The target was a DUF493 family protein from Apibacter muscae, or possibly one domain of it: MSNNEINSKDINNKNSEEFYDKLKIQLDESNTLPGKYMFKFIVPTESSKIAKIQKIFEFASPTFSMRDSKNNKYTSISVNIYAVDSTSIINYYKEVSLIEGVMML

The starting design was an 87-residue minibinder: DISPSDFFEEFQIGGKLYYITSNGIYVYDNDKSGFVFIPKDDKDALEILLETLEEKAGEIIKKPKNKELLSEVEALIKILKEILAKQ

This is the structural model for those sequences.
């Protein structure tokens, strides 16, 4: 039995549930919320993907900062919000994670 | 499903898994079977990833309780700098 080997399918299932649970605990234990929180994303430079991020945060009173890569293939996006709790932060990560090709940092 | 052919290290940052391989960086989507692959010679991708991580590290250091996350981010920064230095 080679149950100890990790493959991409096992990683994807395990990490989606465990990552958010661990992040929530870390945020709650930090005692930094309510307060400012900064998201950092990188997407392929496509107006549709950038617009999706803007739409996800539209009601969070966000401040966006964006920078394209030198060859304009990728866009780095910083989103600053005032987060009321860890659950709201997790929900934003989950929504952004659905954008194809997104890197979340 | 896709698996990296070989990897040296693994990082979990922002809900994504980063696998460092001899050919580049695999970034796995936590909620999908897909991935983003960054070849080690894709300087454009590596530089914006490095610059964005450096910005994140600067924000983390302002919050005294995030030492574990800072360590993960700094380790990936070091690896990216090493990859870029070989260009």
């Amino acid at each position: 039995m080679s149950n100890n080997e990790i493959n991409s399918k096992d990683i994807n299932n395990k990490n989606s549930e465990e990552f958010y649970d661990k992040l929530k605990i870390q945020l709650d234990e930090s005692n930094t919320l309510p307060g400012k929180y900064m998201f950092k994303f990188i997407v392929p430079t496509e107006s549709s993907k950038i617009a999706k991020i803007q739409k996800i945060f539209e009601f969070a009173s966000p401040t966006f900062s964006m920078r394209d890569s030198k060859n304009n293939k990728y866009t780095s996006i910083s989103v600053n919000i005032y987060a009321v709790d860890s659950t709201s932060i997790i929900n934003y990560y989950k929504e952004v994670s659905l954008i194809e090709g997104v890197m979340m940092l | 499903d896709i698996s990296p052919s070989d990897f040296f290290e693994e990082f979990q940052i922002g809900g994504k898994l980063y696998y460092i391989t001899s050919n580049g960086i695999y970034v796995y989507d936590n909620d999908k079977s897909g991935f983003v692959f960054i070849p080690k010679d894709d300087k454009d991708a590596l530089e914006i990833l490095l610059e964005t991580l450096e910005e994140k590290a600067g924000e983390i250091i302002k919050k005294p309780k995030n030492k574990e996350l800072l360590s993960e981010v700094e380790a990936l920064i070091k690896i990216l700098k090493e990859i870029l230095a070989k260009q």

The site centered on the target's C-terminal tail, G101 to L105, and the neighboring sheet. The binder's strands lay against the tail and reached the target's N-terminal helix. Its first helix crossed the target's M38, K40, I42, R67 and S76 and met the loop from S69 to K73. All structures and binding effects described here were computed, not measured. Each design was compared with the parent sequence, the best found up to that point, and every substitution was in the binder.

L17S+D31Q+K32L+E59M was predicted to be very harmful. In the parent, L17 had touched the target's I11 and N15, D31 had hydrogen-bonded to S97, K32 had bonded to the L98 backbone, and E59 had rested against M38. The variant had no reliable pose, so the damage could not be localized.

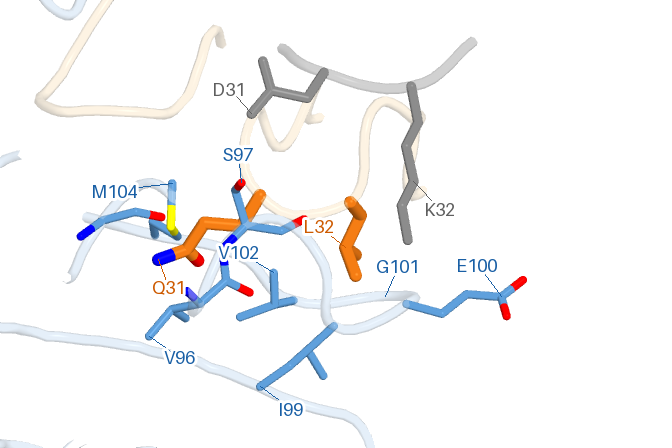
D31Q and K32L on the parent's pose near the target's S97 and V102, with old side chains gray, new ones orange and target residues blue. In every panel, a dashed line is a polar contact in that particular model; only those that persist from model to model count as bonds in the text.

S3P+K32R+K56R+K67P was predicted to bind more tightly and became the parent sequence. R56 kept the lysine's contacts with the target's K40 and L105 and added a hydrogen bond to the M38 backbone, plausibly through arginine's broader set of donors. R32 gave up the target's L98, and neither proline made a lasting contact. No substitution could be credited individually.

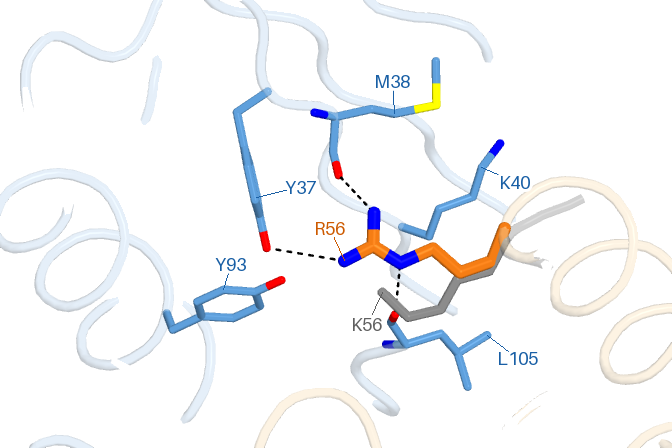
K56R beside the target's M38, K40 and L105.

For I13T+I48A+E51H, the prediction was much weaker binding. The binder's I13 had lain against the target's L105, I48 had covered a patch including S69, Y74 and S76, and E51 had formed a salt bridge with R67. Losing hydrophobic bulk and a complementary charge could both have mattered, but no dependable pose emerged to show how.

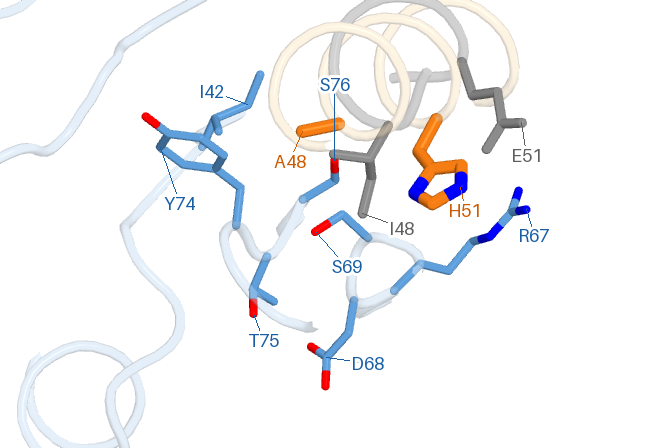
I48A and E51H near the target's R67, Y74 and S76.

A45D+E59R+P64A was also predicted to be strongly harmful. It put a charge where A45 had met the target's Y74, reversed the charge beside the target's M38, and removed a loop proline that only brushed S30 and T32. A carboxylate may have been a poor neighbor for the aromatic ring, though the pose was too uncertain to tell.

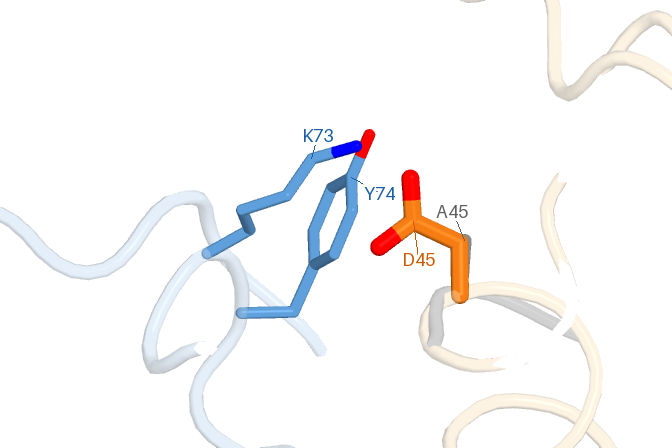
A45D on the parent's pose, beside the target's K73 and Y74.

K65L was predicted to be harmless but no improvement, and the parent stayed. The leucine reached the target's S30, where the parent's lysine had held no stable contact. Meanwhile the binder's K16 and Y18 lost hydrogen bonds to the backbone of the target's tail, perhaps offsetting any gain.

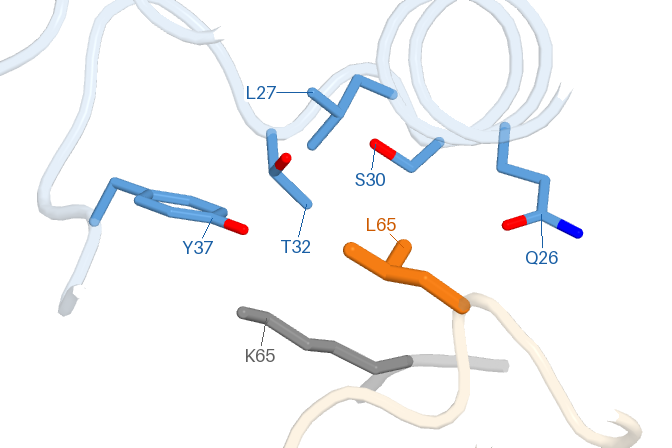
K65L near the target's Q26, S30 and T32.

With I13T+L49I+E55K, binding was predicted to weaken greatly. The pose moved, and T13 only grazed the target's L105. I49 kept the target's I42 but exchanged L105 for M103. K55 lost the glutamate's salt bridges to the target's K40 and R67, placing a positive charge by an already positive patch. Either the looser hold on L105 or the charge reversal could have been responsible.

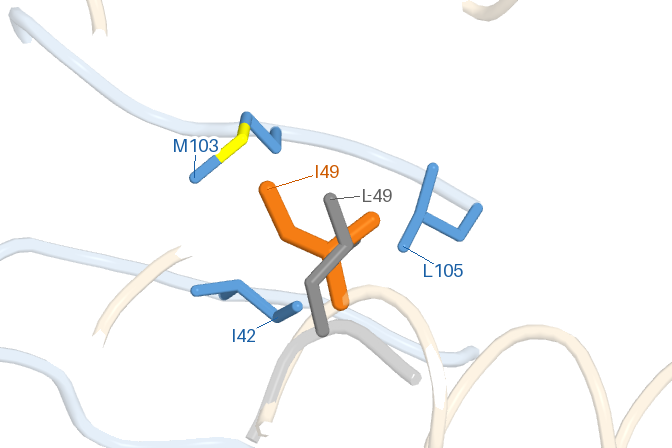
L49I among the target's I42, M103 and L105.

D44K+E51R+N66Q was predicted to be severely harmful. The binder's D44 had hydrogen-bonded to the target's S69 and the backbone of K70 and N71, an acceptor role that a lysine side chain cannot fill. E51R turned the partner of the target's R67 into a like charge, whereas N66 had hardly reached Q26. Without a trustworthy pose, these remained suspected causes.

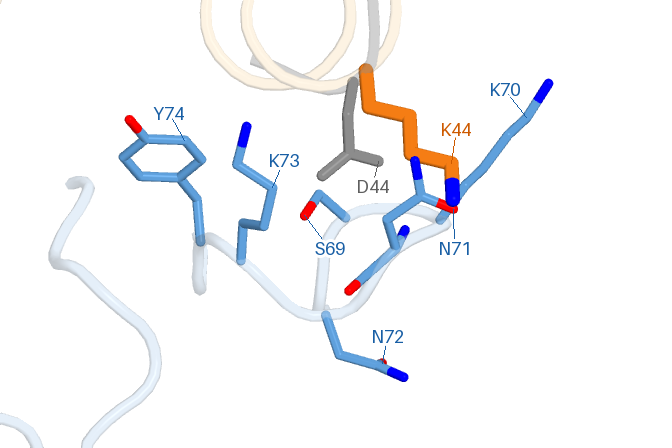
D44K on the parent's pose, beside the target's loop from S69 to Y74.

K16Q alone was predicted to be helpful and was carried forward. The lysine had bonded to the backbone of the target's V102; the glutamine bonded to both V102 and M104 and lay against M103 and M104. An amide can donate and accept hydrogen bonds, which probably suited this exposed backbone. Elsewhere, the binder's D31 gained a bond to the target's S16, while K63 lost its bond to K36.

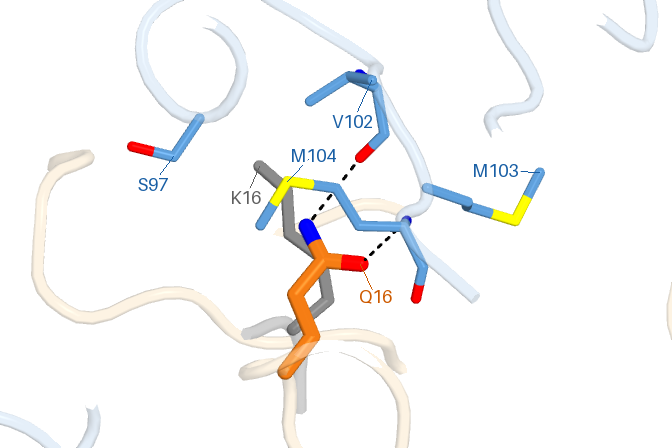
K16Q alongside the target's V102, M103 and M104.

F7Y+D29S+V36I+R56K left predicted binding about the same and was not kept. Positions 7 and 29 remained marginal to the interface. In a shifted pose, I36 added contact with the target's Y74, while K56 still touched K40 and L105 but lost the arginine's backbone bonds. Either those bonds were dispensable or gains elsewhere compensated.

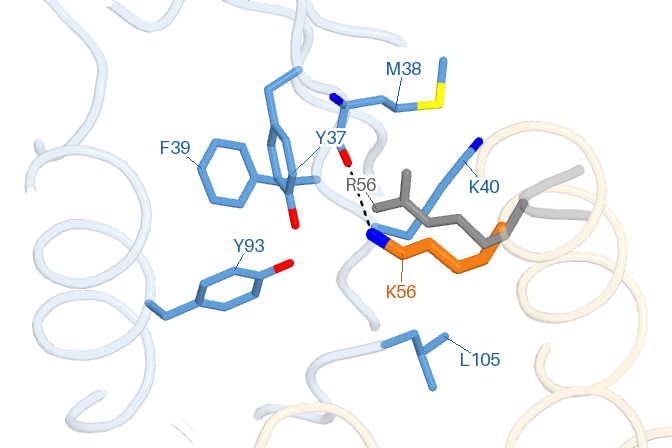
R56K near the target's M38, K40 and L105.

Tighter binding was predicted for V27M+N30P+V36T, which became the parent sequence. M27 kept the valine's contact with the target's M103. Where N30 had only skimmed the target's N-terminal helix, the proline ring settled against S16, F19 and Y20. T36 traded contact with the target's M103 for a hydrogen bond to the V102 backbone. The pose also shifted, and the binder's Q12 gained a bond to the target's F19 backbone, so the benefit belonged to the set.

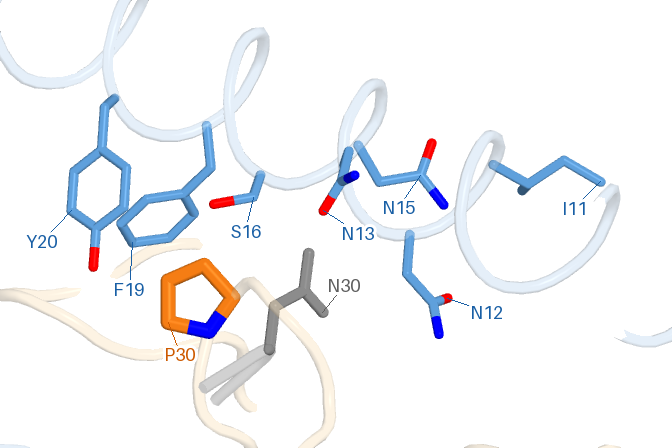
N30P against the target's S16, F19 and Y20.

Q12K+I13N+E72R was predicted to bind far more weakly. K12 lost the glutamine's hold on the target's F19, and the binder's P30 came away from F19 and Y20. N13 still touched the target's L105, although as a polar partner for a leucine, and position 72 stayed off the interface. New hydrogen bonds from the binder's D31 apparently could not make up the loss.

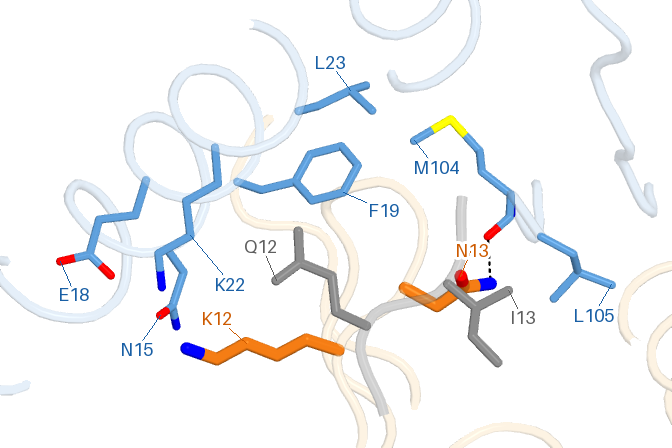
Q12K and I13N near the target's F19, M104 and L105.

D29E+A45I+E51R+R56K was predicted to be harmful. R51 replaced the salt bridge to the target's R67 with a close like charge, a likely source of repulsion. K56 kept the bond to the target's L105 backbone but lost that to M38. I45 added M103 to its Y74 contact, and E29 only brushed the tail. The binder's Q12 and L17 also loosened their grip on the target's F19.

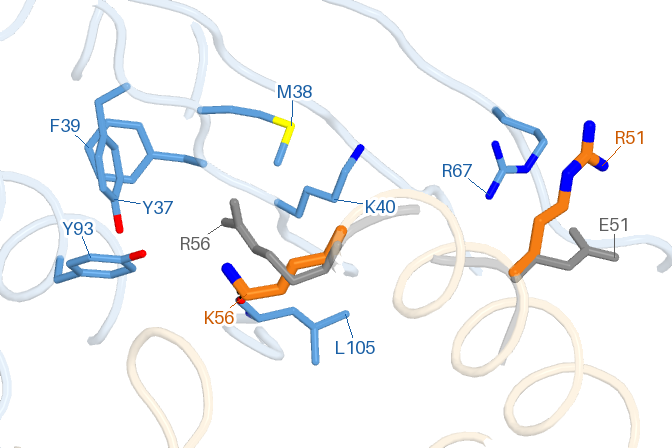
R56K and E51R near the target's M38, R67 and L105.

G14N by itself was predicted to weaken binding sharply. The loop glycine had sat just within reach of the target's F19, L23, Y93, M104 and L105. Asparagine touched Y93 and bonded to the L105 backbone, but the pose moved, and the binder's Q12 and L17 lost interactions with F19. The larger residue probably crowded this hydrophobic pocket or disturbed a turn that needed glycine.

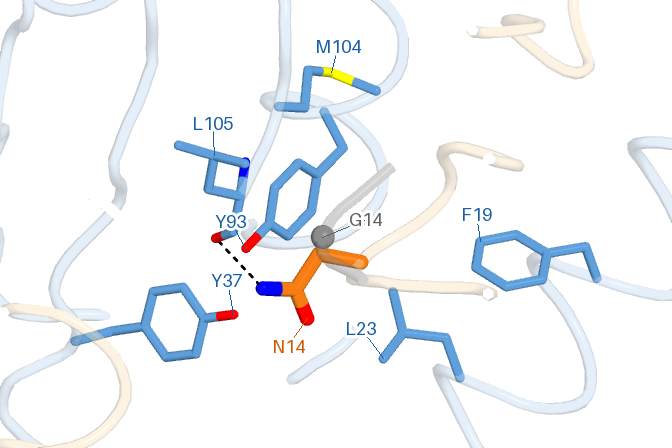
G14N among the target's F19, L23, Y93 and L105.

G58A made no appreciable difference to predicted binding, and the parent was retained. Neither residue had a persistent contact with the target. Alanine generally favors helices, but neither that nor a new bond from the binder's D31 backbone to the target's N12 brought a clear benefit.

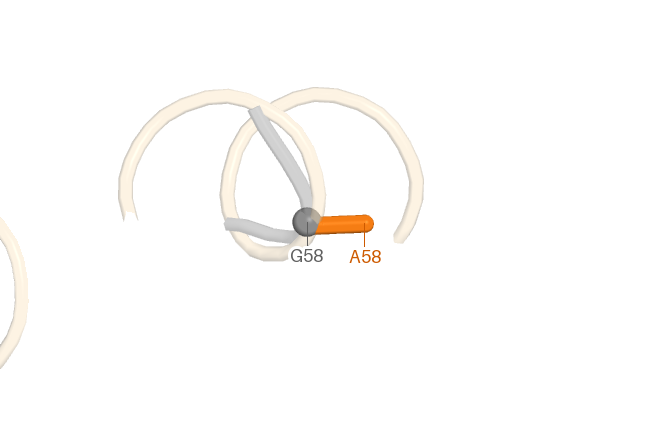
G58A, with no target residue close enough to be drawn.

I13V+Q16H+E59D+E72R was predicted to be highly harmful. H16 preserved the glutamine's contacts with the target's tail, D59 gained a salt bridge to the target's K40, and R72 just grazed Q26. The shorter V13, however, nearly lost the target's L105, and the binder's P30 left Y20. Poorer hydrophobic packing was a plausible cause, though the contacts did not fully explain so large a drop.

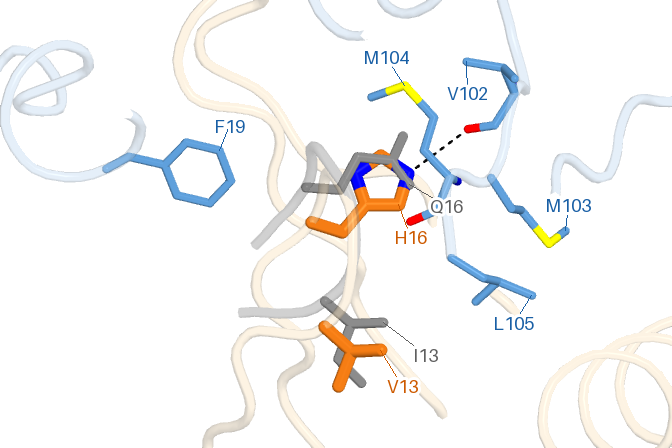
Q16H and I13V beside the target's V102 to L105.

Much weaker binding was predicted for Q16V+D44N+L49V+L69F. V16 could not make the glutamine's hydrogen bonds to the target's tail. N44 touched only the target's N71, losing the aspartate's bonds around that loop, and V49 kept I42 but no longer reached L105. F69 gained the target's L23 in a displaced pose, evidently too little to compensate.

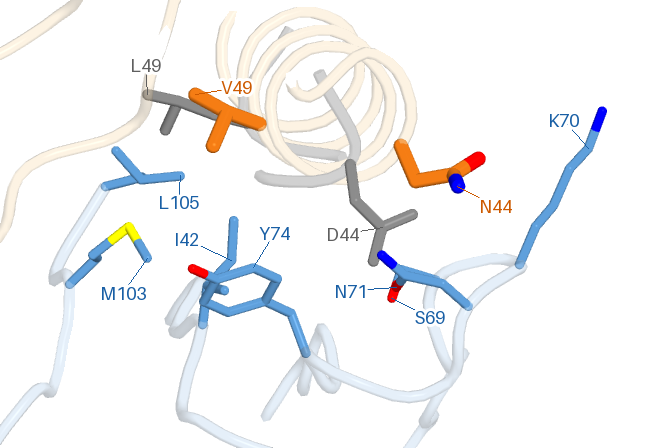
D44N and L49V near the target's S69, N71, I42 and L105.

The best design overall carried S3P+K16Q+V27M+N30P+K32R+V36T+K56R+K67P. It was predicted to bind far more tightly than the start, with a confidently modelled interface: DIPPSDFFEEFQIGGQLYYITSNGIYMYDPDRSGFTFIPKDDKDALEILLETLEERAGEIIKKPKNPELLSEVEALIKILKEILAKQ

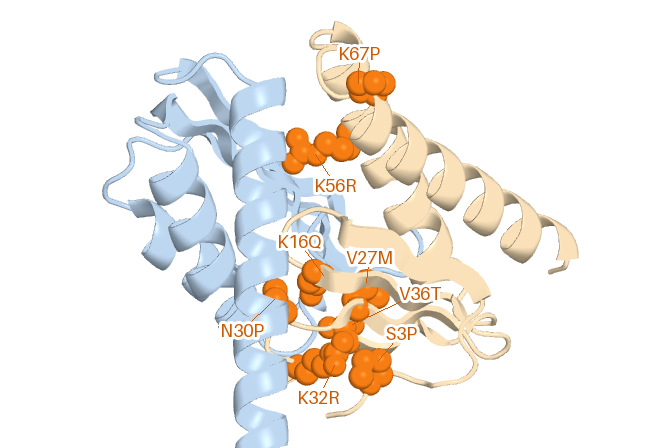
The final complex, with the target pale blue, the binder pale orange and side chains that differ from the start as orange spheres.

The predictions favored a binder that satisfied the backbone of the target's tail while enclosing its hydrophobic side chains. The clearest evidence, from single substitutions, supported glutamine over lysine at binder position 16 and glycine over asparagine at 14. The binder's Y18, T36 and R56 supplied further backbone bonds, although lysine at 56 was tolerated in one combination. Its I13, L49, T52 and L53 surrounded the target's L105, M27 and I38 covered M103, and Q12, L17 and P30 gathered around F19.

Along the binder's first helix, the predictions favored hydrophobic bulk at 48 against the target's I42 and Y74, and acidic side chains facing the target's basic surface: D44 at the S69 to K73 loop, E51 at R67, and E55 at K40 and R67. The changes to avoid were positive charges at those acidic positions and smaller or more polar residues at 13, 48 and 49, with the caution that these were only tested alongside other substitutions. Extra contacts alone did not ensure better predicted binding when established ones were lost.